The target is a Nudix hydrolase domain-containing protein from Streptomycetaceae.

Target sequence: MTTSNTTQDFATYIAGLPRVLAGAAALFRDAEGRVLLVEPNYREGWALPGGTVESDDGESPRQGARRETAEEIGLDIELGRLLAVDWVTGPGRPPLVAYLYDGGVLGEDDLAAIRLQEEELLSWRLASHEELAELLRGSLGRRVVAALEVLAEGSGTVELENGYRVG

Starting minibinder: MNEAEMRRFMASLGLSEADIEALLTSDDPMLKKEFRRIIAEAAPDAGRLSAEERAAYRRRFRKLLRFFGPGGANISALIHE

Predicted structure:
Amino acid sequence: MTTSNTTQDFATYIAGLPRVLAGAAALFRDAEGRVLLVEPNYREGWALPGGTVESDDGESPRQGARRETAEEIGLDIELGRLLAVDWVTGPGRPPLVAYLYDGGVLGEDDLAAIRLQEEELLSWRLASHEELAELLRGSLGRRVVAALEVLAEGSGTVELENGYRVG
Amino acid sequence: MNEAEMRRFMASLGLSEADIEALLTSDDPMLKKEFRRIIAEAAPDAGRLSAEERAAYRRRFRKLLRFFGPGGANISALIHE
């Protein structure tokens, strides 16, 4: 069999290219500025509403963050601006590009309407900024802090590597 | 819903044969528990789901494999870092 350049060859080539995980989440606050966190049932610790971008279905990160919010906490909220993009790496792990969008401020009616997706989540809570350092670790914690700074300063989207500002 | 019905249902959602087999044959207690719960939820309306509802069920089954399949918990934890 001689070498061929067919649709099958192209598809094989694409499948062999490096891949990254894409994640998307939303930063919701209450009227006091406390951050909405969820507690996943599949790992220890707290997280933001969010999850994997289903790019094979043609989903964008913004669409994914909104969909995950609706699925995970029962709120279908149009998201605001992109606050942070974080390139997350480490030994023994694939790279992740994490998109973090402004979820806005949830009122009392929104909070009362939260309904958790039971197969994924154990609980939710509102966390003060002081509590964030204890509840969120690593890149996620630094990413949330950086995003809150963007909101407070009115600055542009922050570029992060492992939760640290670059550029 | 018997096994043949579950296979047809999951195929109608667009799940691959490999994913269907992994879901049906998993020994993970949490995956088995949540799989049965999702199937029970879907069964009354399985034949009349909208395209959007089918996509939502497909995502839920894929998430079970990501969360509780072989190595899945480690992969899912990476998304939240």
């Amino acid at each position: 069999m001689t070498t061929s350049n067919t649709t099958q060859d192209f598809a094989t080539y694409i499948a062999g290219l490096p891949r990254v995980l894409a994640g998307a989440a939303a930063l919701f606050r209450d009227a006091e500025g406390r951050v909405l966190l969820v507690e996943p049932n599949y790992r220890e610790g707290w997280a933001l509403p969010g999850g994997t971008v289903e790019s094979d279905d043609g989903e964008s990160p913004r669409q994914g963050a909104r969909r995950e919010t609706a699925e995970e906490i029962g709120l279908d909220i149009e998201l605001g601006r992109l606050l942070a993009v974080d390139w997350v790496t480490g030994p023994g792990r694939p790279p992740l590009v994490a998109y973090l969008y402004d979820g806005g401020v949830l009122g009392e009616d929104d909070l009362a309407a939260i309904r958790l997706q039971e197969e994924e989540l154990l609980s939710w809570r509102l966390a003060s900024h002081e509590e964030l350092a204890e509840l969120l670790r690593g890149s996620l914690g630094r990413r949330v802090v950086a995003a809150l700074e963007v909101l407070a300063e009115g600055s542009g989207t922050v570029e992060l590597e492992n939760g640290y500002r670059v550029g | 819903m018997n096994e043949a019905e579950m296979r047809r249902f999951m195929a109608s959602l667009g799940l691959s044969e490999a994913d269907i087999e992994a879901l049906l044959t998993s020994d993970d207690p949490m995956l088995k528990k949540e799989f049965r719960r999702i199937i029970a939820e879907a069964a009354p309306d399985a034949g009349r789901l909208s395209a959007e509802e089918r996509a939502a069920y497909r995502r839920r089954f894929r998430k079970l494999l990501r969360f509780f399949g072989p190595g899945g918990a480690n992969i899912s934890a990476l998304i939240h870092e």

Every structure here is predicted, and every effect comes from comparing modelled interfaces rather than from measurement.

We begin with R62M, in the binder's fourth helix. The starting design, our parent until something beats it, has no reliable placement on the target, so we cannot say what R62 touches. Computed binding goes down. The candidate cannot be placed either, leaving no contacts to explain the drop.

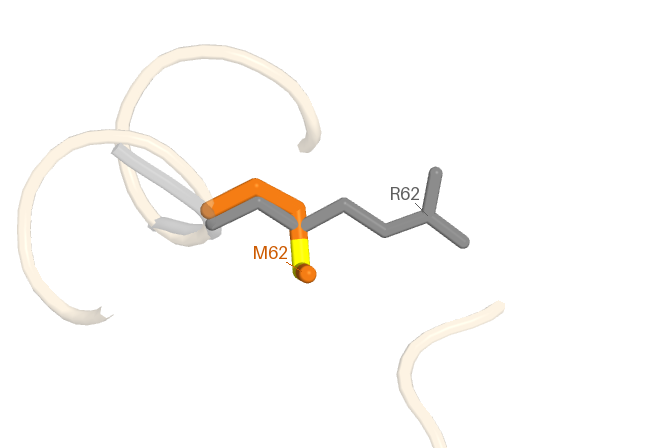
R62M with the old binder overlaid on the new pose, old side chain gray and new orange; target residues, blue in other close-ups, are too distant to appear. Throughout, dashed lines are the polar contacts of just the one model drawn; some don't hold up in repeat predictions, and the text doesn't count them.

Next comes K63Y/L78Y, putting tyrosines into the fourth and fifth helices, again at positions with no known partners. Here too computed binding goes down. The pose remains uncertain, and we cannot tell which mutation is responsible.

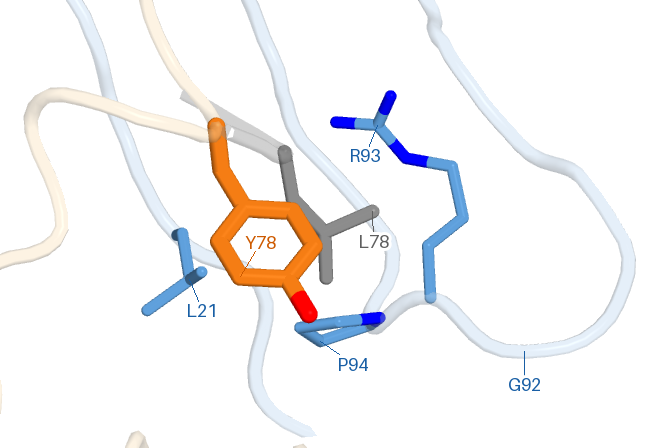
L78Y beside target residues L21, G92, R93 and P94.

Now take E34Q/F67I, in the third and fourth helices of the same unplaced parent. Computed binding goes up sharply, and this becomes the parent. We now have a definite pose, with I67 resting against target Y42 and Q34 grazing target E119. Perhaps isoleucine fits beside that ring better than phenylalanine, or removing an acid eases repulsion from E119; the pair does not separate these ideas.

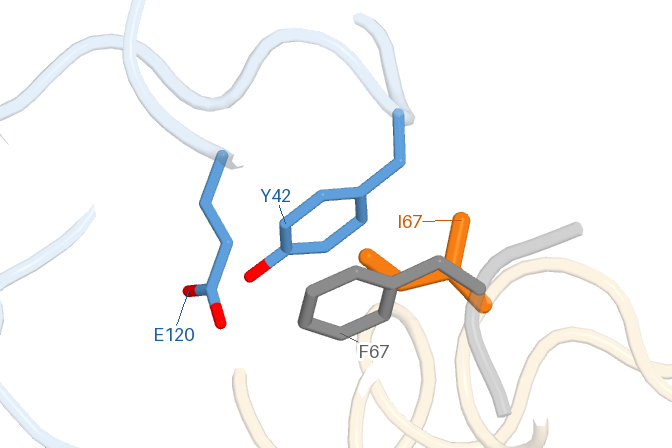
F67I with target residues Y42 and E120.

In R37K/D45T, the third-helix arginine only brushes target E119, and the loop aspartate has no lasting partner. Computed binding goes up, so both mutations are carried forward. Neither new residue holds on to the target. Elsewhere, binder K63 leaves target R67, E68 and E71 to lie against target Y42, but the contacts offer no direct explanation for the gain.

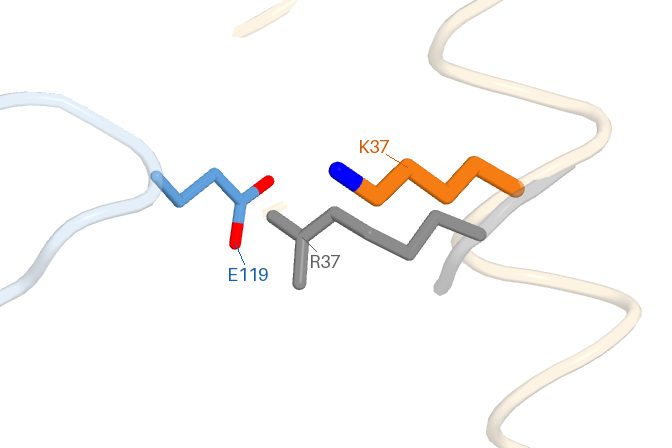
R37K with target residue E119.

Consider R66N. This fourth-helix arginine lies against target T52 and forms a salt bridge with target E54. Computed binding goes down a long way. N66 makes no stable contact, and amid other shifts binder R62 loses target D57 and binder I75 loses target L21. Asparagine, short and neutral, probably cannot replace a charge that reaches E54.

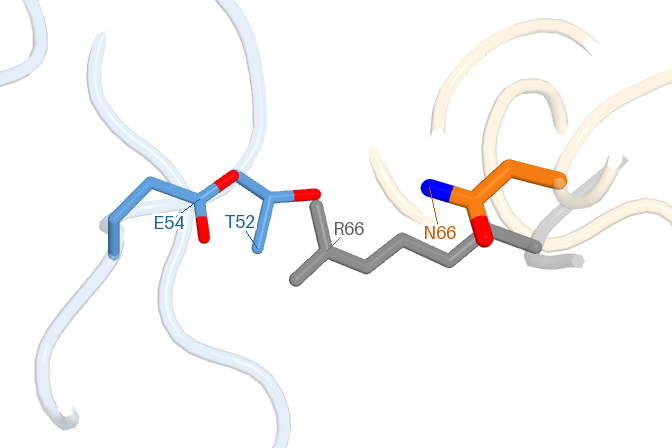
R66N with target residues T52 and E54.

R66M replaces that same partner of target T52 and E54 with a long, flexible, nonpolar side chain. Again computed binding goes down steeply, and this time no dependable pose emerges. Taken together, the two substitutions suggest that length alone is insufficient and that arginine's charged tip matters.

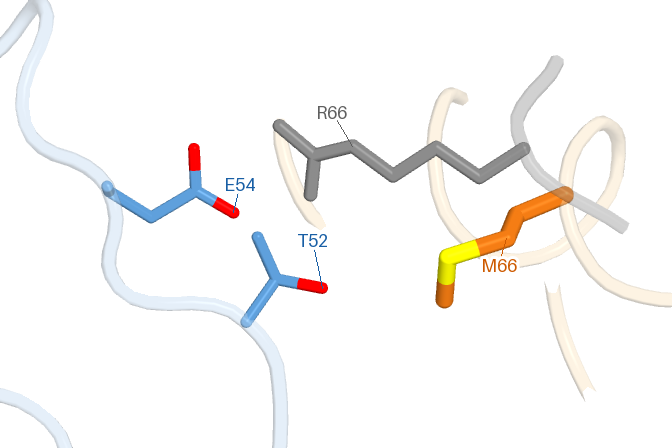
R66M with target residues T52 and E54.

What about I38R/E81V? I38, in the third helix, skims target E119, while the terminal E81 pairs with target R93 and hydrogen-bonds through its backbone to target R143. Computed binding goes far down. The binder's placement becomes uncertain; losing the terminal salt bridge may contribute, though I38R could share the blame.

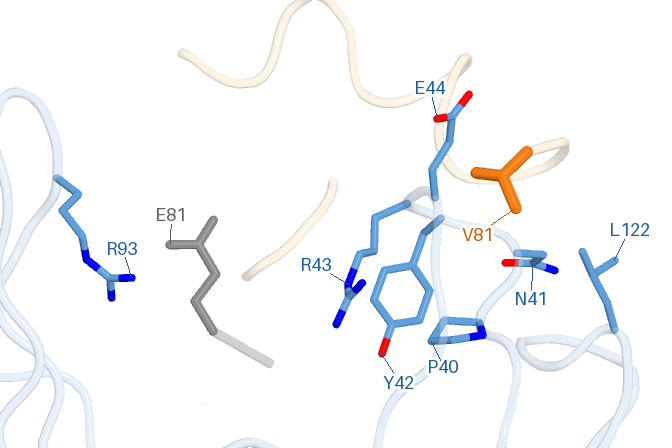
E81V overlaid on the parent's pose, near target residues including Y42, R43 and R93.

We turn to K63Q/I79N. K63 leans on target Y42 and E120, hydrogen-bonding to the first and forming a salt bridge with the second. I79, in the fifth helix, nestles against target L21, G23, G51 and T52. Computed binding goes down heavily, with no trustworthy pose. Polar asparagine plausibly suits that largely nonpolar strand surface poorly, but the lysine's charge is lost at the same time.

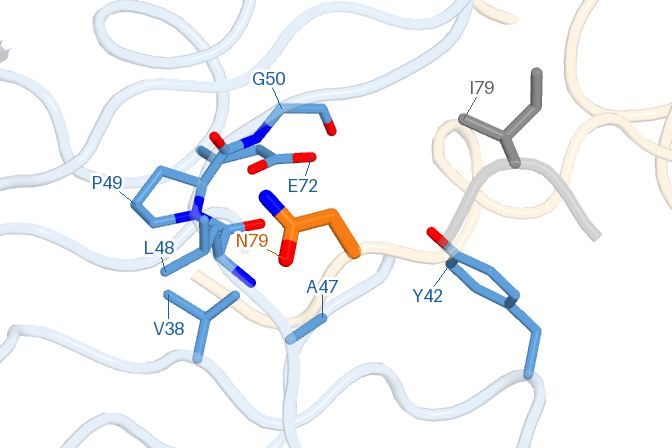
I79N overlaid on the parent's pose, near target residues including Y42, A47, L48 and G50.

K63I/E81Y exchanges two charged residues, the partners of target E120 and R93 respectively, for more hydrophobic ones. Down goes computed binding, by a wide margin. The complex is too uncertain to read, though giving up two salt bridges at once is a reasonable suspect.

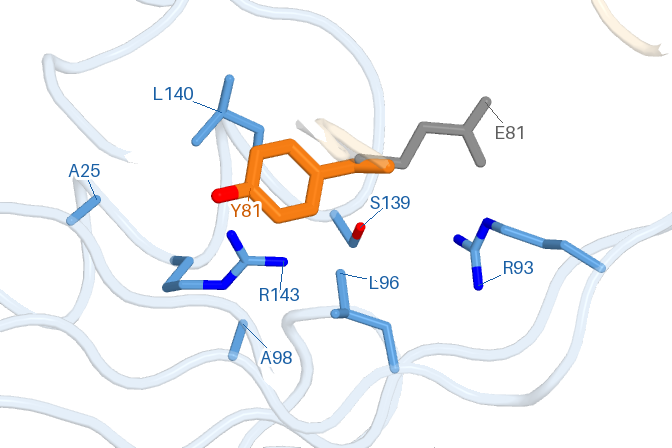
E81Y among target residues including R93, L96, L140 and R143.

I79T changes only the isoleucine seated on target L21, G23, G51 and T52, keeping its branched shape. Computed binding goes down sharply, and the binder no longer has a clear placement. Threonine is smaller and carries a hydroxyl, so we can infer that this patch favors nonpolar bulk.

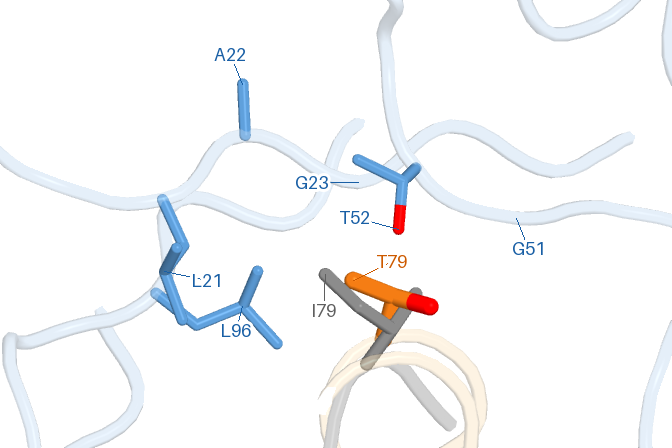
I79T with target residues L21, A22, G23, G51, T52 and L96.

Back in the fourth helix, we have R58H/R59Y. R58 forms a salt bridge with target D57; R59 forms one with target E71 while lying against target E54 and the like-charged R67. Computed binding goes down greatly. H58 has no steady partner, whereas Y59 touches E71 and hydrogen-bonds to both R67 and E71. Those neutral bonds apparently cannot make up for two charge pairs on an acidic surface.

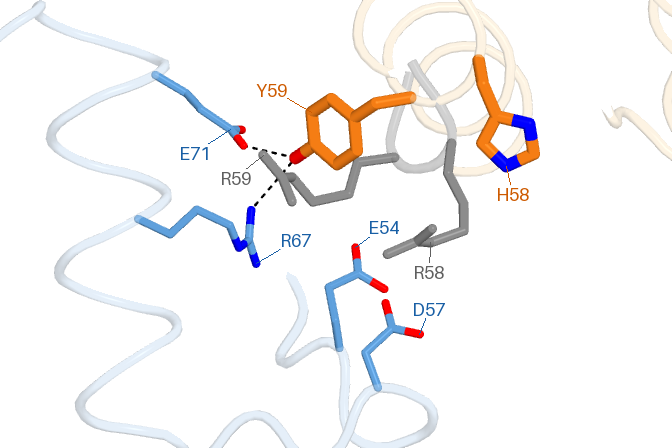
R58H/R59Y with target residues E54, D57, R67 and E71.

R59W/E81Y puts aromatic rings where the parent has salt bridges to target E71 and R93. The candidate sends computed binding far down and yields no reliable pose. Lost charge or added bulk could explain it, and neither mutation is seen alone.

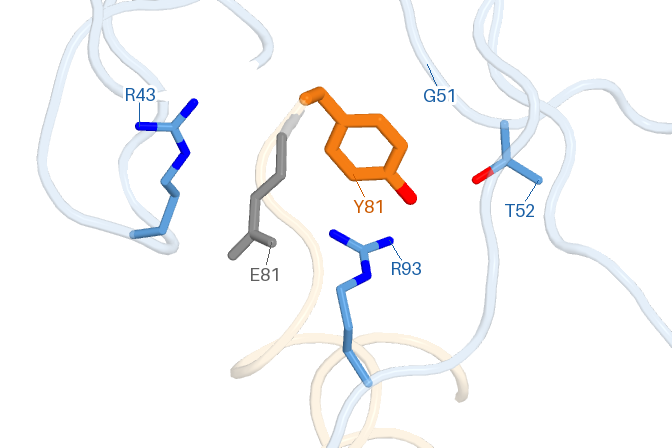
E81Y overlaid on the parent's pose, near target residues R43, G51, T52 and R93.

A77V/I79L keeps two fifth-helix positions nonpolar. A77 touches target R43, and I79 covers the target patch around G23 and G51. Computed binding goes down a great deal. V77 loses its contact, L79 moves to target Y42, and binder N74 and I75 lose their holds on target Y42 and L21. The helix seems to sit differently, suggesting that shape matters as well as hydrophobicity.

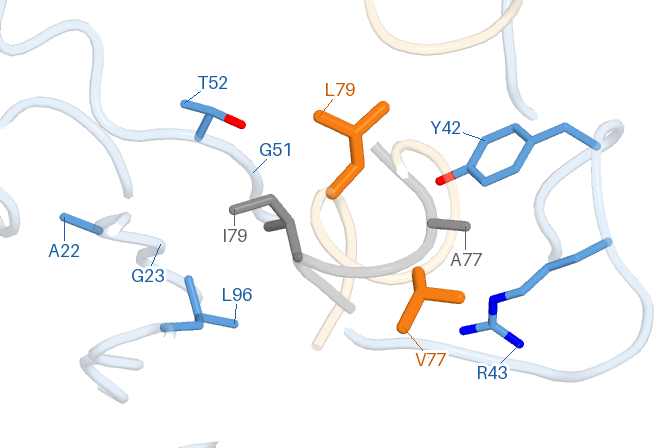
A77V/I79L with target residues including G23, Y42, R43, G51 and T52.

One position earlier, S76E replaces a serine that rests on target Y42. Computed binding goes up, and we have a new parent. E76 keeps the Y42 contact and adds a hydrogen bond to target T52, as does binder R66. The longer reach probably outweighs having the acid of target E68 nearby. Binder K63 also trades its packing on Y42 for a salt bridge to E68, so that packing looks dispensable.

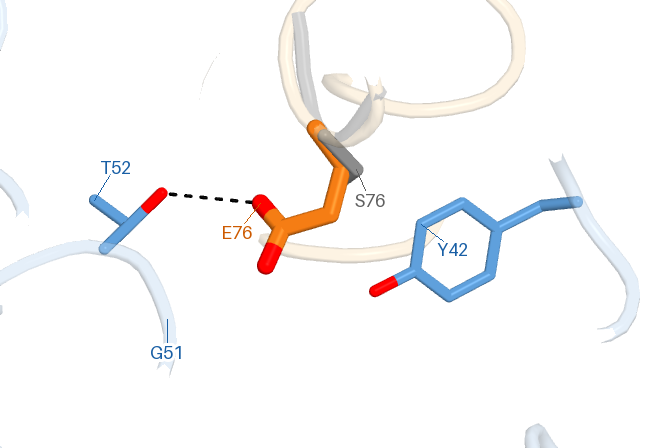
S76E with target residues Y42, G51 and T52.

In D28N/L78F, the loop aspartate has no regular contact, while the fifth-helix leucine lies on target R93 and P94. Computed binding stays about level, and we keep the parent. N28 remains unengaged, and F78 spreads across target L21, V88, T89, G90, R93 and L96. That wider footprint may be offset by binder I79 losing L21 and binder K63 losing target E68.

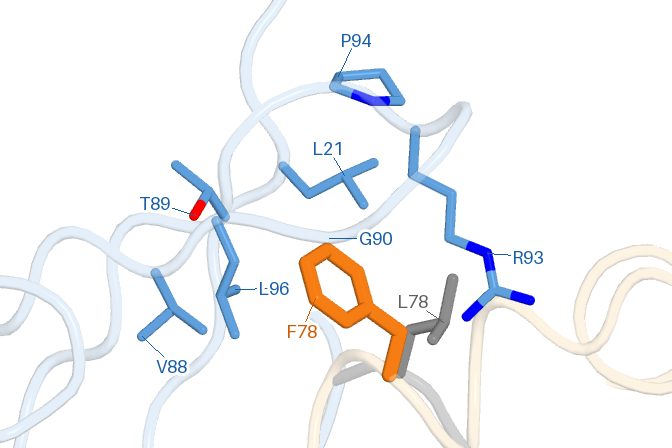
L78F with target residues including L21, V88, R93, P94 and L96.

Now N74I/I79L. N74, in the loop before the fifth helix, hydrogen-bonds to the backbone of target Y42, and I79 occupies its usual strand patch. Computed binding goes down steeply. I74 touches Y42 but its side chain cannot make that bond, and L79 keeps target G51 and gains L96 while leaving L21, G23 and T52. Both candidates with L79 fare badly, hinting at a preference for isoleucine, although each carries a second mutation.

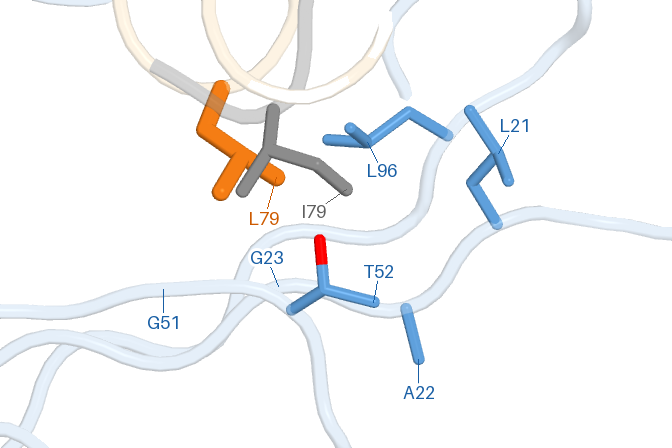
I79L with target residues L21, A22, G23, G51, T52 and L96.

Here is R58H by itself, replacing the arginine paired with target D57. Computed binding goes down. H58 makes no lasting contact, and binder R62 also loses its salt bridges to target E54 and D57. New contacts from binder I38 to target E119 and binder E81 to target R43 do not compensate. Histidine is probably too short, and too seldom charged, for this role.

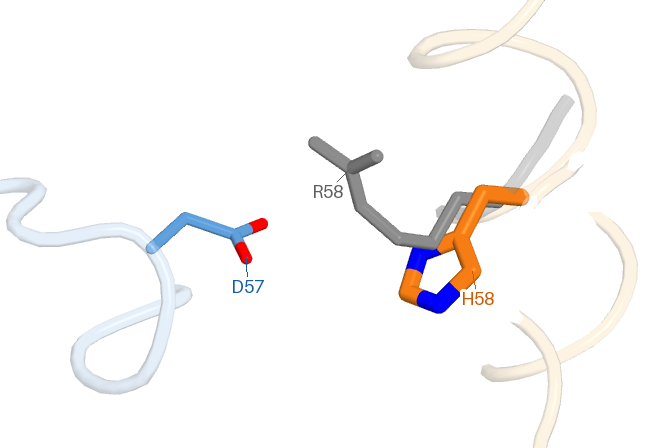
R58H with target residue D57.

The best design overall is therefore the S76E candidate, carrying E34Q/R37K/D45T/F67I/S76E, with computed binding far above the start and a confidently predicted interface.

Its sequence: MNEAEMRRFMASLGLSEADIEALLTSDDPMLKKQFRKIIAEAAPTAGRLSAEERAAYRRRFRKLLRIFGPGGANIEALIHE

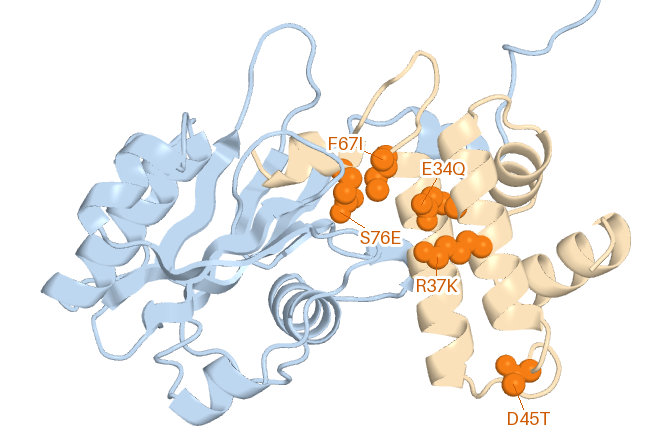
The final complex, with the target pale blue, the binder pale orange and side chains that differ from the start as orange spheres.

So what does this target want? The predictions favor a fourth helix lined with long, positive side chains: binder R58, R59, R60, R62, K63 and R66 face the target acids E54, D57, E68, E71, E119 and E120. Single mutations support arginine at 58 and especially at 66.

They also favor isoleucine at binder position 79, on the target's L21, G23, G51 and T52, and glutamate at 76, reaching target T52. Binder I67, N74 and H80 surround target Y42, a small A77 meets target R43, and E81 secures the tail through its backbone, though none of these is tested alone. Position 78 appears to accept leucine or phenylalanine. The predictions argue against neutralizing the basic face, making position 79 smaller or polar, and assuming that a similar or larger hydrophobic side chain will improve the fit.